Client: The target is phosphoribosylformylglycinamidine synthase subunit PurS: MYKVKVYVSLKESVLDPQGSAVQHALHSMTYNEVQDVRIGKYMELTIEKSDRDLDVLVKEMCEKLLANTVIEDYRYEVEEVVAQ

The starting antibody Fv, with heavy (HC) and light (LC) chains each numbered sequentially, is: VH: EVKLVESGGGLVKPGGSLKLSCAASGFTINSYYMSWIRQTPEKRLEWVATIYPVSGKTYYPDSVKGRFTISKDNARNTLYLQMSSLRSGDTALYYCTRLDIAEWSTDVWGQGTTVTVSS VL: DVLMTQTPLSLPVSLGDQASISCRSSQSLLYYDGNNYLEWYLQKPGQSPKLLIYKASNRFSGVPDRFSGSGSGTDFTLKISRVEAEDLGVYYCFQTLQLPLTFGSGTKLEIK

This is the structural model for those sequences.
Amino acid sequence: MYKVKVYVSLKESVLDPQGSAVQHALHSMTYNEVQDVRIGKYMELTIEKSDRDLDVLVKEMCEKLLANTVIEDYRYEVEEVVAQ
Amino acid sequence: EVKLVESGGGLVKPGGSLKLSCAASGFTINSYYMSWIRQTPEKRLEWVATIYPVSGKTYYPDSVKGRFTISKDNARNTLYLQMSSLRSGDTALYYCTRLDIAEWSTDVWGQGTTVTVSS
Amino acid sequence: DVLMTQTPLSLPVSLGDQASISCRSSQSLLYYDGNNYLEWYLQKPGQSPKLLIYKASNRFSGVPDRFSGSGSGTDFTLKISRVEAEDLGVYYCFQTLQLPLTFGSGTKLEIK
């Protein structure tokens, strides 16, 4: 089994209306030291071992579904999970 | 009552420098995205620079990056655009704008200040 | 960069006509919150641009209800149900999501 952690964030060139709304709400609650808020996605995938190349598989899933590559960047980390 | 007033435009030779000012009233500029937008003689509108609320992070298109610097003085409630290495293509009417973050709308424009880059 | 293409470049009308202006973006302006981050402006001669529509379909405060915006993704339309003399000028679309922020080239609404 593989455990794949996928991190999705907005490209630096994309403004973040949701992050700005969260920042505004935090300031209205008096957390005025907050300088910036950026919102992203985190997913954990459990993937059965197969004869497919795992890196190719994960990249394909990210580019087709898990991230919107027009406005987002992604990275992932792979861990092989072994039974004890 | 919310108002933006640009000033500091003028005639400048290629390679010269000029600093534009935008005085804001009726709101605190540090709470908003503030931008400079220019209108060319051909009437095209072009984004020039943005400064983020609070953090003061700045962004520019490639056409002006390295030549223009957006800044603000929160105590004076004033936005600035420092322009250097000016070219004839920088000739335009320069507007100061505010983005309202609650509605995400560019709701306030100044009247503009004219910059002419000519020999 | 997001290219914004407006059509037509010039739109001659008679007063009382319906007018329709198109704006197309080279990339989707739809964000995960369901909003399309596109604005429409009218610039009358000698004036600064004035906001008409934000987030593709929301009329800005004080804008007459004869103005309406529609569309999603990459295709957007501004409609004026009955053109009045005060509506004459140049209309611009503007995307507010992706840097560099980009405008359409403008559509001049004028009397034929």

Consultant: Every structure and binding outcome discussed here is computed rather than measured.

Client: The first candidate is LC N35L, in CDR-L1, where the asparagine has no lasting contact with the target. What happens?

Consultant: Predicted binding is improved, and this becomes the working design. The leucine makes no lasting contact either, so contacts don't explain the gain.

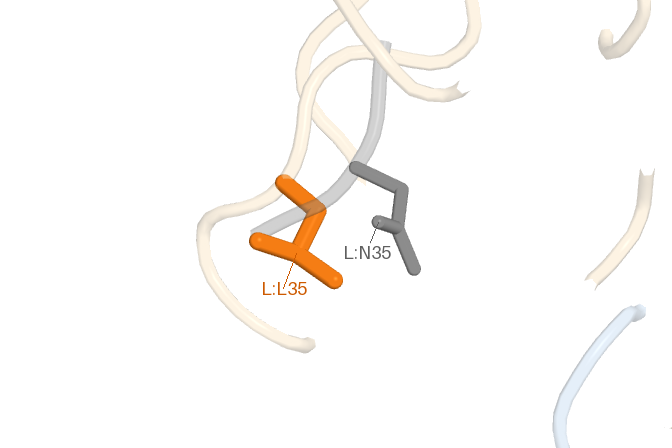
LC N35L, with no target residue near enough to draw; close-ups show old side chains in gray, new ones in orange and target residues in blue. Dashes in these pictures mark polar contacts in a single prediction; the discussion ignores those that don't recur across predictions.

Client: What about LC Y32Q+L97F? Y32, in CDR-L1, lies against target L10, K41 and E72, hydrogen-bonding to E72. L97, in CDR-L3, touches target V14 and P17 and forms a backbone hydrogen bond with L15.

Consultant: Predicted binding is unchanged, so the working design stays. Q32 hydrogen-bonds to target Q18, which LC D33 now also leans on. F97 keeps the backbone bond and V14 but trades P17 for I71. Gains and losses may cancel.

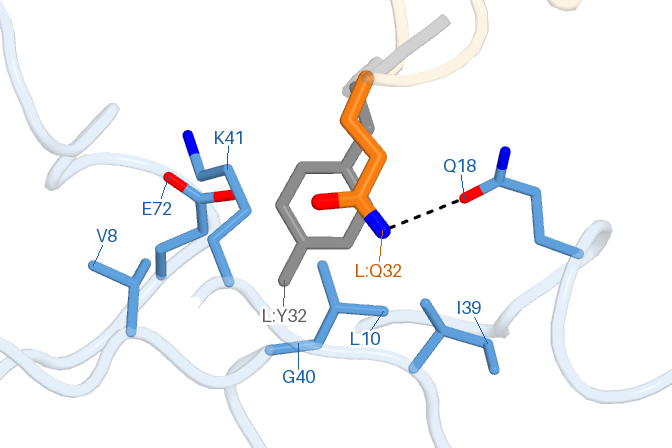
LC Y32Q with target residues including L10, Q18, K41 and E72.

Client: And LC D33F+L97G? D33, in CDR-L1, only grazes target Q18, while L97 meets V14, L15 and P17 as before.

Consultant: This candidate underperforms in silico and is dropped. F33 rests on target Q18 and HC S55 reaches Q35, but G97 keeps only the backbone bond, and LC Q98 loses target I71. Removing the leucine's nonpolar cover may be costly, though the pair cannot assign blame.

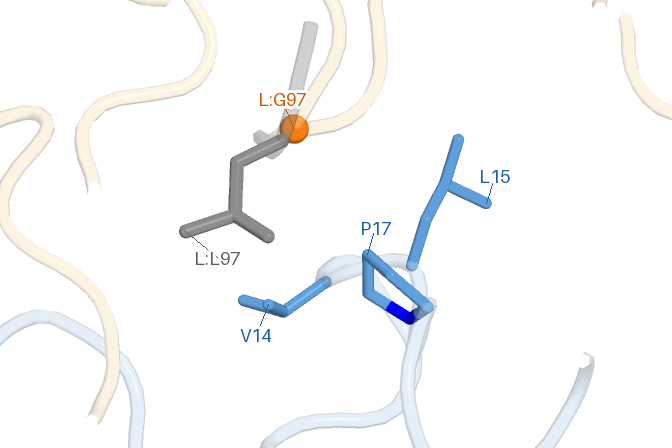
LC L97G with target V14, L15 and P17.

Client: How does HC Y52L+I101Y fare? Y52, in CDR-H2, touches target L15, and I101, in CDR-H3, touches S20.

Consultant: It is a better predicted binder, and both mutations join the working design. L52 has no stable contact, while Y101 lies against target H24 and hydrogen-bonds to it. LC Y31 gains target I71 and LC L97 settles against L15, although HC Y33 loses its hydrogen bond to S20. Tyrosine plausibly suits a histidine, offering both a ring and a polar group, but either mutation could be responsible.

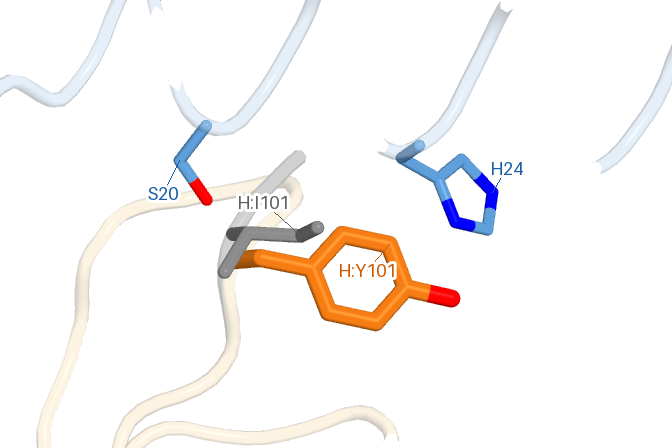
HC I101Y with target S20 and H24.

Client: Next is LC T96V, in CDR-L3, where the threonine just brushes target L15.

Consultant: Predicted binding stays the same, and T96 is kept. The similarly shaped valine also just brushes L15, suggesting that the hydroxyl matters little.

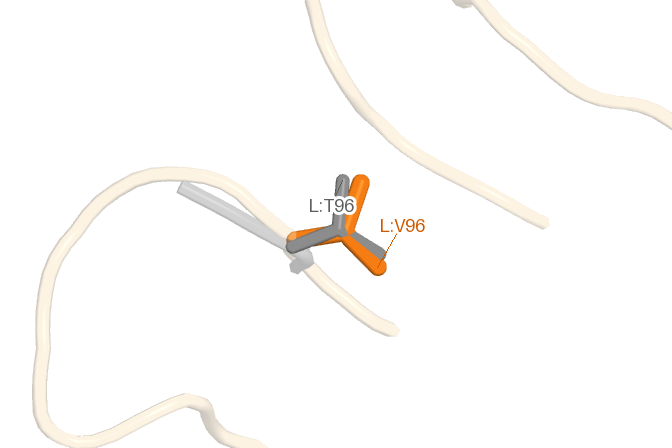
LC T96V, with no target residue close enough to draw.

Client: What of HC I29L? That CDR-H1 isoleucine doesn't engage the target.

Consultant: There is no real change in silico, so it is not adopted. Leucine also stays clear of the target and probably fills the same role within the antibody.

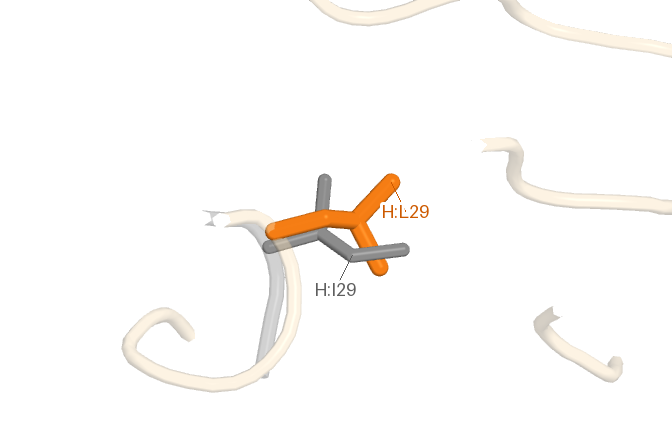
HC I29L, with no target residue in drawing range.

Client: And HC P53R, in CDR-H2? The proline is in faint contact with target Q23 and Q35.

Consultant: The mutation is predicted to destabilize the complex, so proline stays. R53 hydrogen-bonds to the side chain and backbone of target S20, and LC Y32 gains L10. Those contacts don't account for the loss; perhaps proline's rigidity supports the loop, or confining a long, charged side chain costs too much.

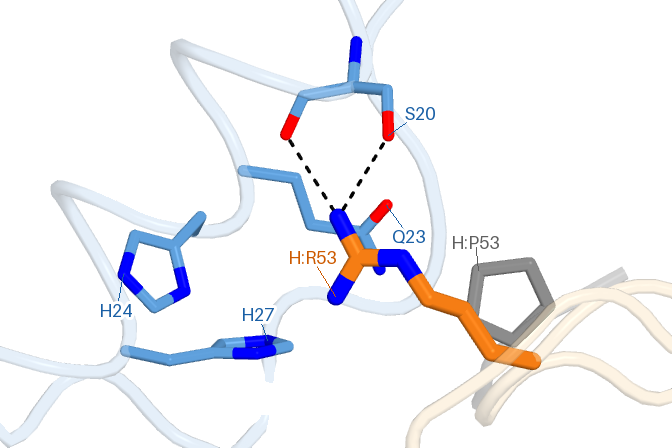
HC P53R with target S20, Q23, H24 and H27.

Client: HC Y33N changes a CDR-H1 tyrosine that rests on target L15 and S20. What follows?

Consultant: Predicted binding is about level, and the tyrosine remains. N33 only skims L15, and HC Y101 loses its hydrogen bond to target H24, while the backbone of HC S31 gains one to that histidine. The new bond may compensate, or the ring may contribute little.

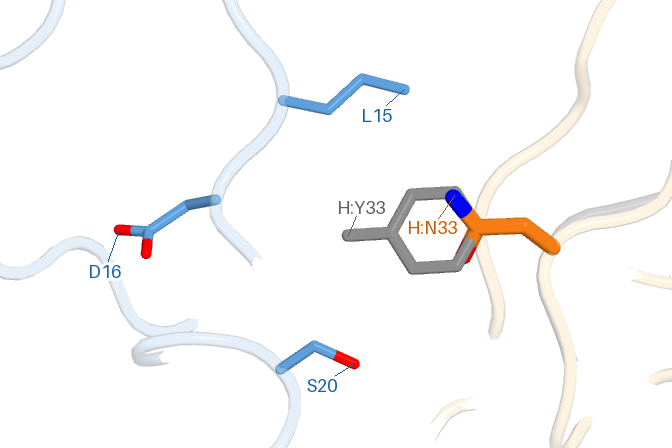
HC Y33N with target L15, D16 and S20.

Client: What about LC Y32F? In the current working design, Y32 lies against target Q18 and hydrogen-bonds to it.

Consultant: It neither outperforms nor underperforms in silico, and is set aside. F32 keeps the contact without the hydrogen bond, so that bond appears dispensable.

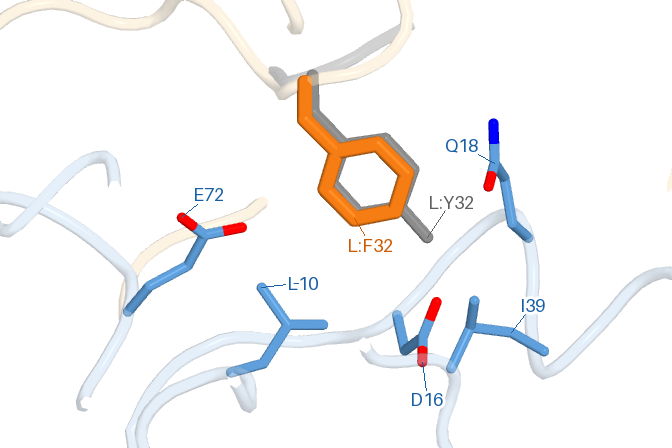
LC Y32F with target residues including L10, Q18 and E72.

Client: Now HC Y101D, replacing the tyrosine that touches and hydrogen-bonds to target H24.

Consultant: Predicted binding is unchanged, so Y101 stays. D101 preserves both interactions with H24 and also touches S20, to which HC Y33 hydrogen-bonds again. A carboxylate is a natural partner for histidine, and the ring seems unnecessary here.

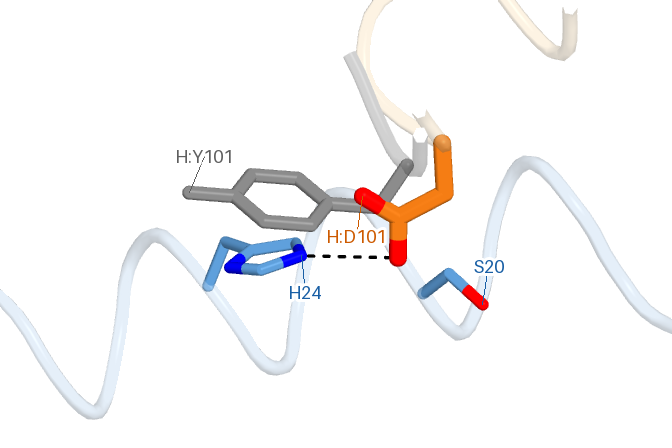
HC Y101D with target S20 and H24.

Client: How about LC L97F+L101V, both in CDR-L3? L97 nestles against target V14, L15 and P17, with its backbone bond to L15, and L101 grazes L15.

Consultant: This is a poorer predicted binder and is discarded. F97 keeps the backbone bond and V14 and reaches I71, but no longer covers L15 or P17. V101 falls out of contact. LC Y31 loses target I71, LC Y32 gains I39, and the hydrogen bond to Q18 passes from LC Y32 to D33. Thinner cover around L15 may be the cause. L97F appeared earlier in a neutral pair, so it cannot be blamed alone.

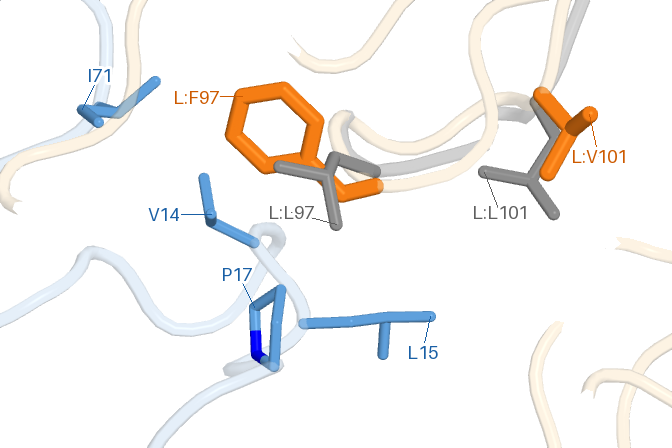
LC L97F+L101V with target V14, L15, P17 and I71.

Client: And LC L99F? This CDR-L3 leucine sits against target S13 and L15, with a backbone hydrogen bond to S13.

Consultant: Predicted binding holds steady, and leucine is retained. F99 preserves all of that, suggesting room for either hydrophobic side chain. Nearby, LC Y31 gives up target I71 and bonds to the Q18 backbone, LC Y32 moves from Q18 to L10, and HC Y33 bonds to S20.

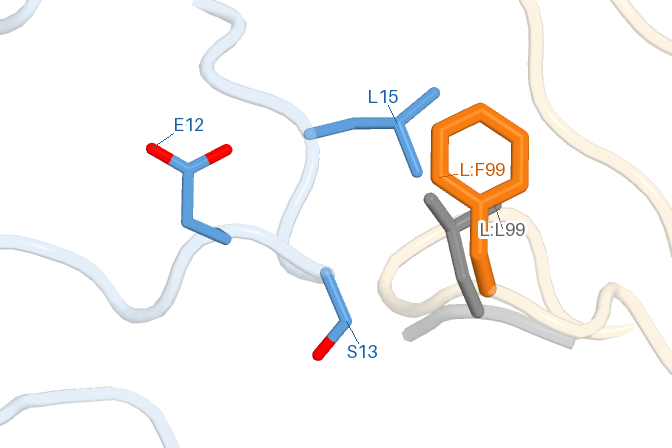
LC L99F with target E12, S13 and L15.

Client: What does LC L30A do? The CDR-L1 leucine lightly touches target N68 and I71.

Consultant: It makes no appreciable difference in silico and is left out. Alanine keeps the same faint contacts, while LC Y32 gains target I39 and LC Y31 loses I71. Bulk seems unimportant at this position.

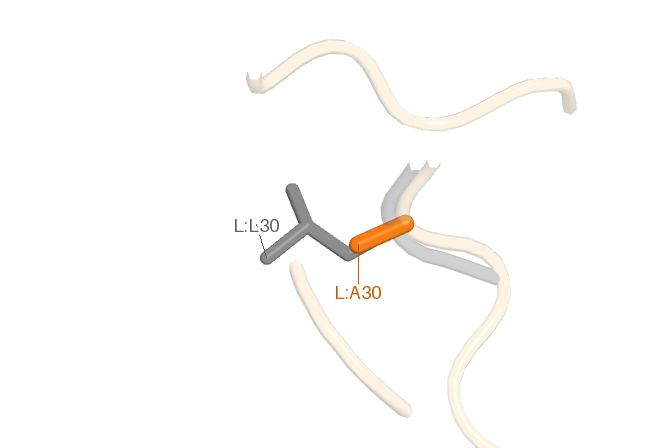
LC L30A, with no target residue near enough to show.

Client: Next is LC Y32T, again replacing the tyrosine that leans on and hydrogen-bonds to target Q18.

Consultant: This mutation is predicted to stabilize the complex and enters the working design. T32 leaves Q18 and sits against target E72. Tyrosine also reached E72 earlier, so that contact alone is an incomplete explanation. Since phenylalanine brought no gain, nor did glutamine in its pair, a compact, branched side chain may simply fit better.

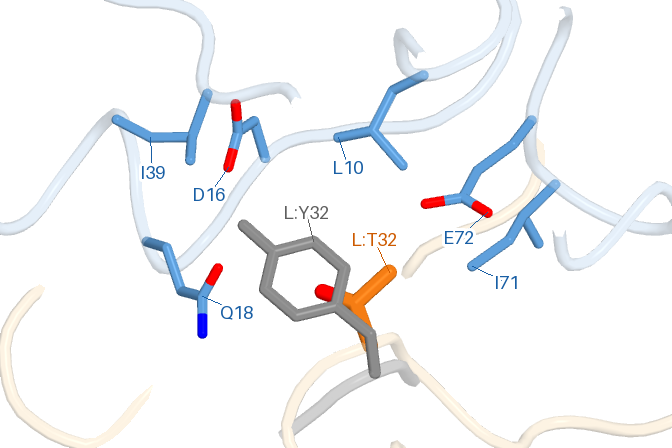
LC Y32T with target residues including L10, Q18 and E72.

Client: And LC D33F by itself, where the aspartate skims target Q18?

Consultant: Predicted binding is reduced, so D33 stays. F33 also only skims Q18. LC L97 gains target V14, but LC Y31 loses L10 and LC T32 loses E72. The bulky ring may unsettle the loop, and it could also have contributed to the loss with D33F+L97G.

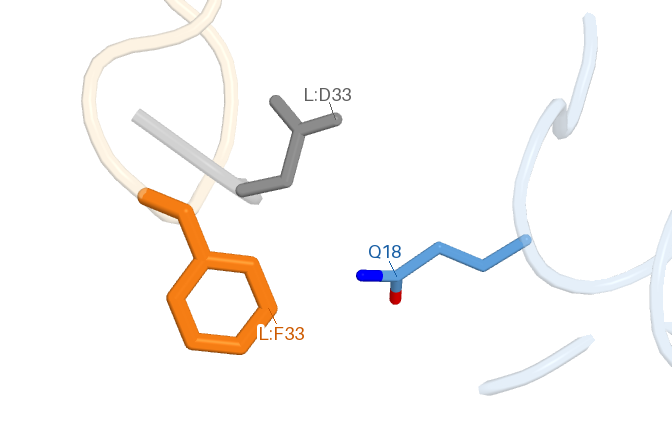
LC D33F with target Q18.

Client: Which design is best overall?

Consultant: The one carrying HC Y52L+I101Y and LC Y32T+N35L. It is a far better predicted binder than the start, with moderate confidence in its modelled interface. Its sequence is: VH: EVKLVESGGGLVKPGGSLKLSCAASGFTINSYYMSWIRQTPEKRLEWVATILPVSGKTYYPDSVKGRFTISKDNARNTLYLQMSSLRSGDTALYYCTRLDYAEWSTDVWGQGTTVTVSS VL: DVLMTQTPLSLPVSLGDQASISCRSSQSLLYTDGLNYLEWYLQKPGQSPKLLIYKASNRFSGVPDRFSGSGSGTDFTLKISRVEAEDLGVYYCFQTLQLPLTFGSGTKLEIK

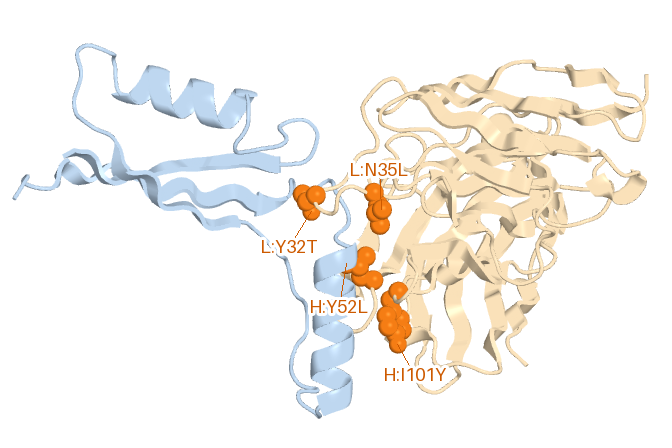
The final complex, with the target pale blue, the binder pale orange and side chains that differ from the start as orange spheres.

Client: So what does this target want from a binder?

Consultant: The predictions favor nonpolar and aromatic cover over target S13 through Q18. LC L97 and L99 supply it while pairing their backbones with target L15 and S13, and phenylalanine also serves at LC 99. HC W104 and LC Y31 and Y37 surround target P17, with Y31 hydrogen-bonding to D16, though these aromatics were never varied. At the edges, HC V54 meets target H27 and Q35, and LC Q27 and Q98 meet V70 and I71.

They also favor compact threonine at LC 32, leucine at LC 35 for reasons the contacts don't reveal, and tyrosine or aspartate at HC 101 facing target H24, alongside HC L52. They argue against arginine at HC 53, phenylalanine at LC 33 and, less certainly, combinations that thin the cover provided by LC 97 and 101. An extra hydrogen bond alone does not ensure better predicted binding.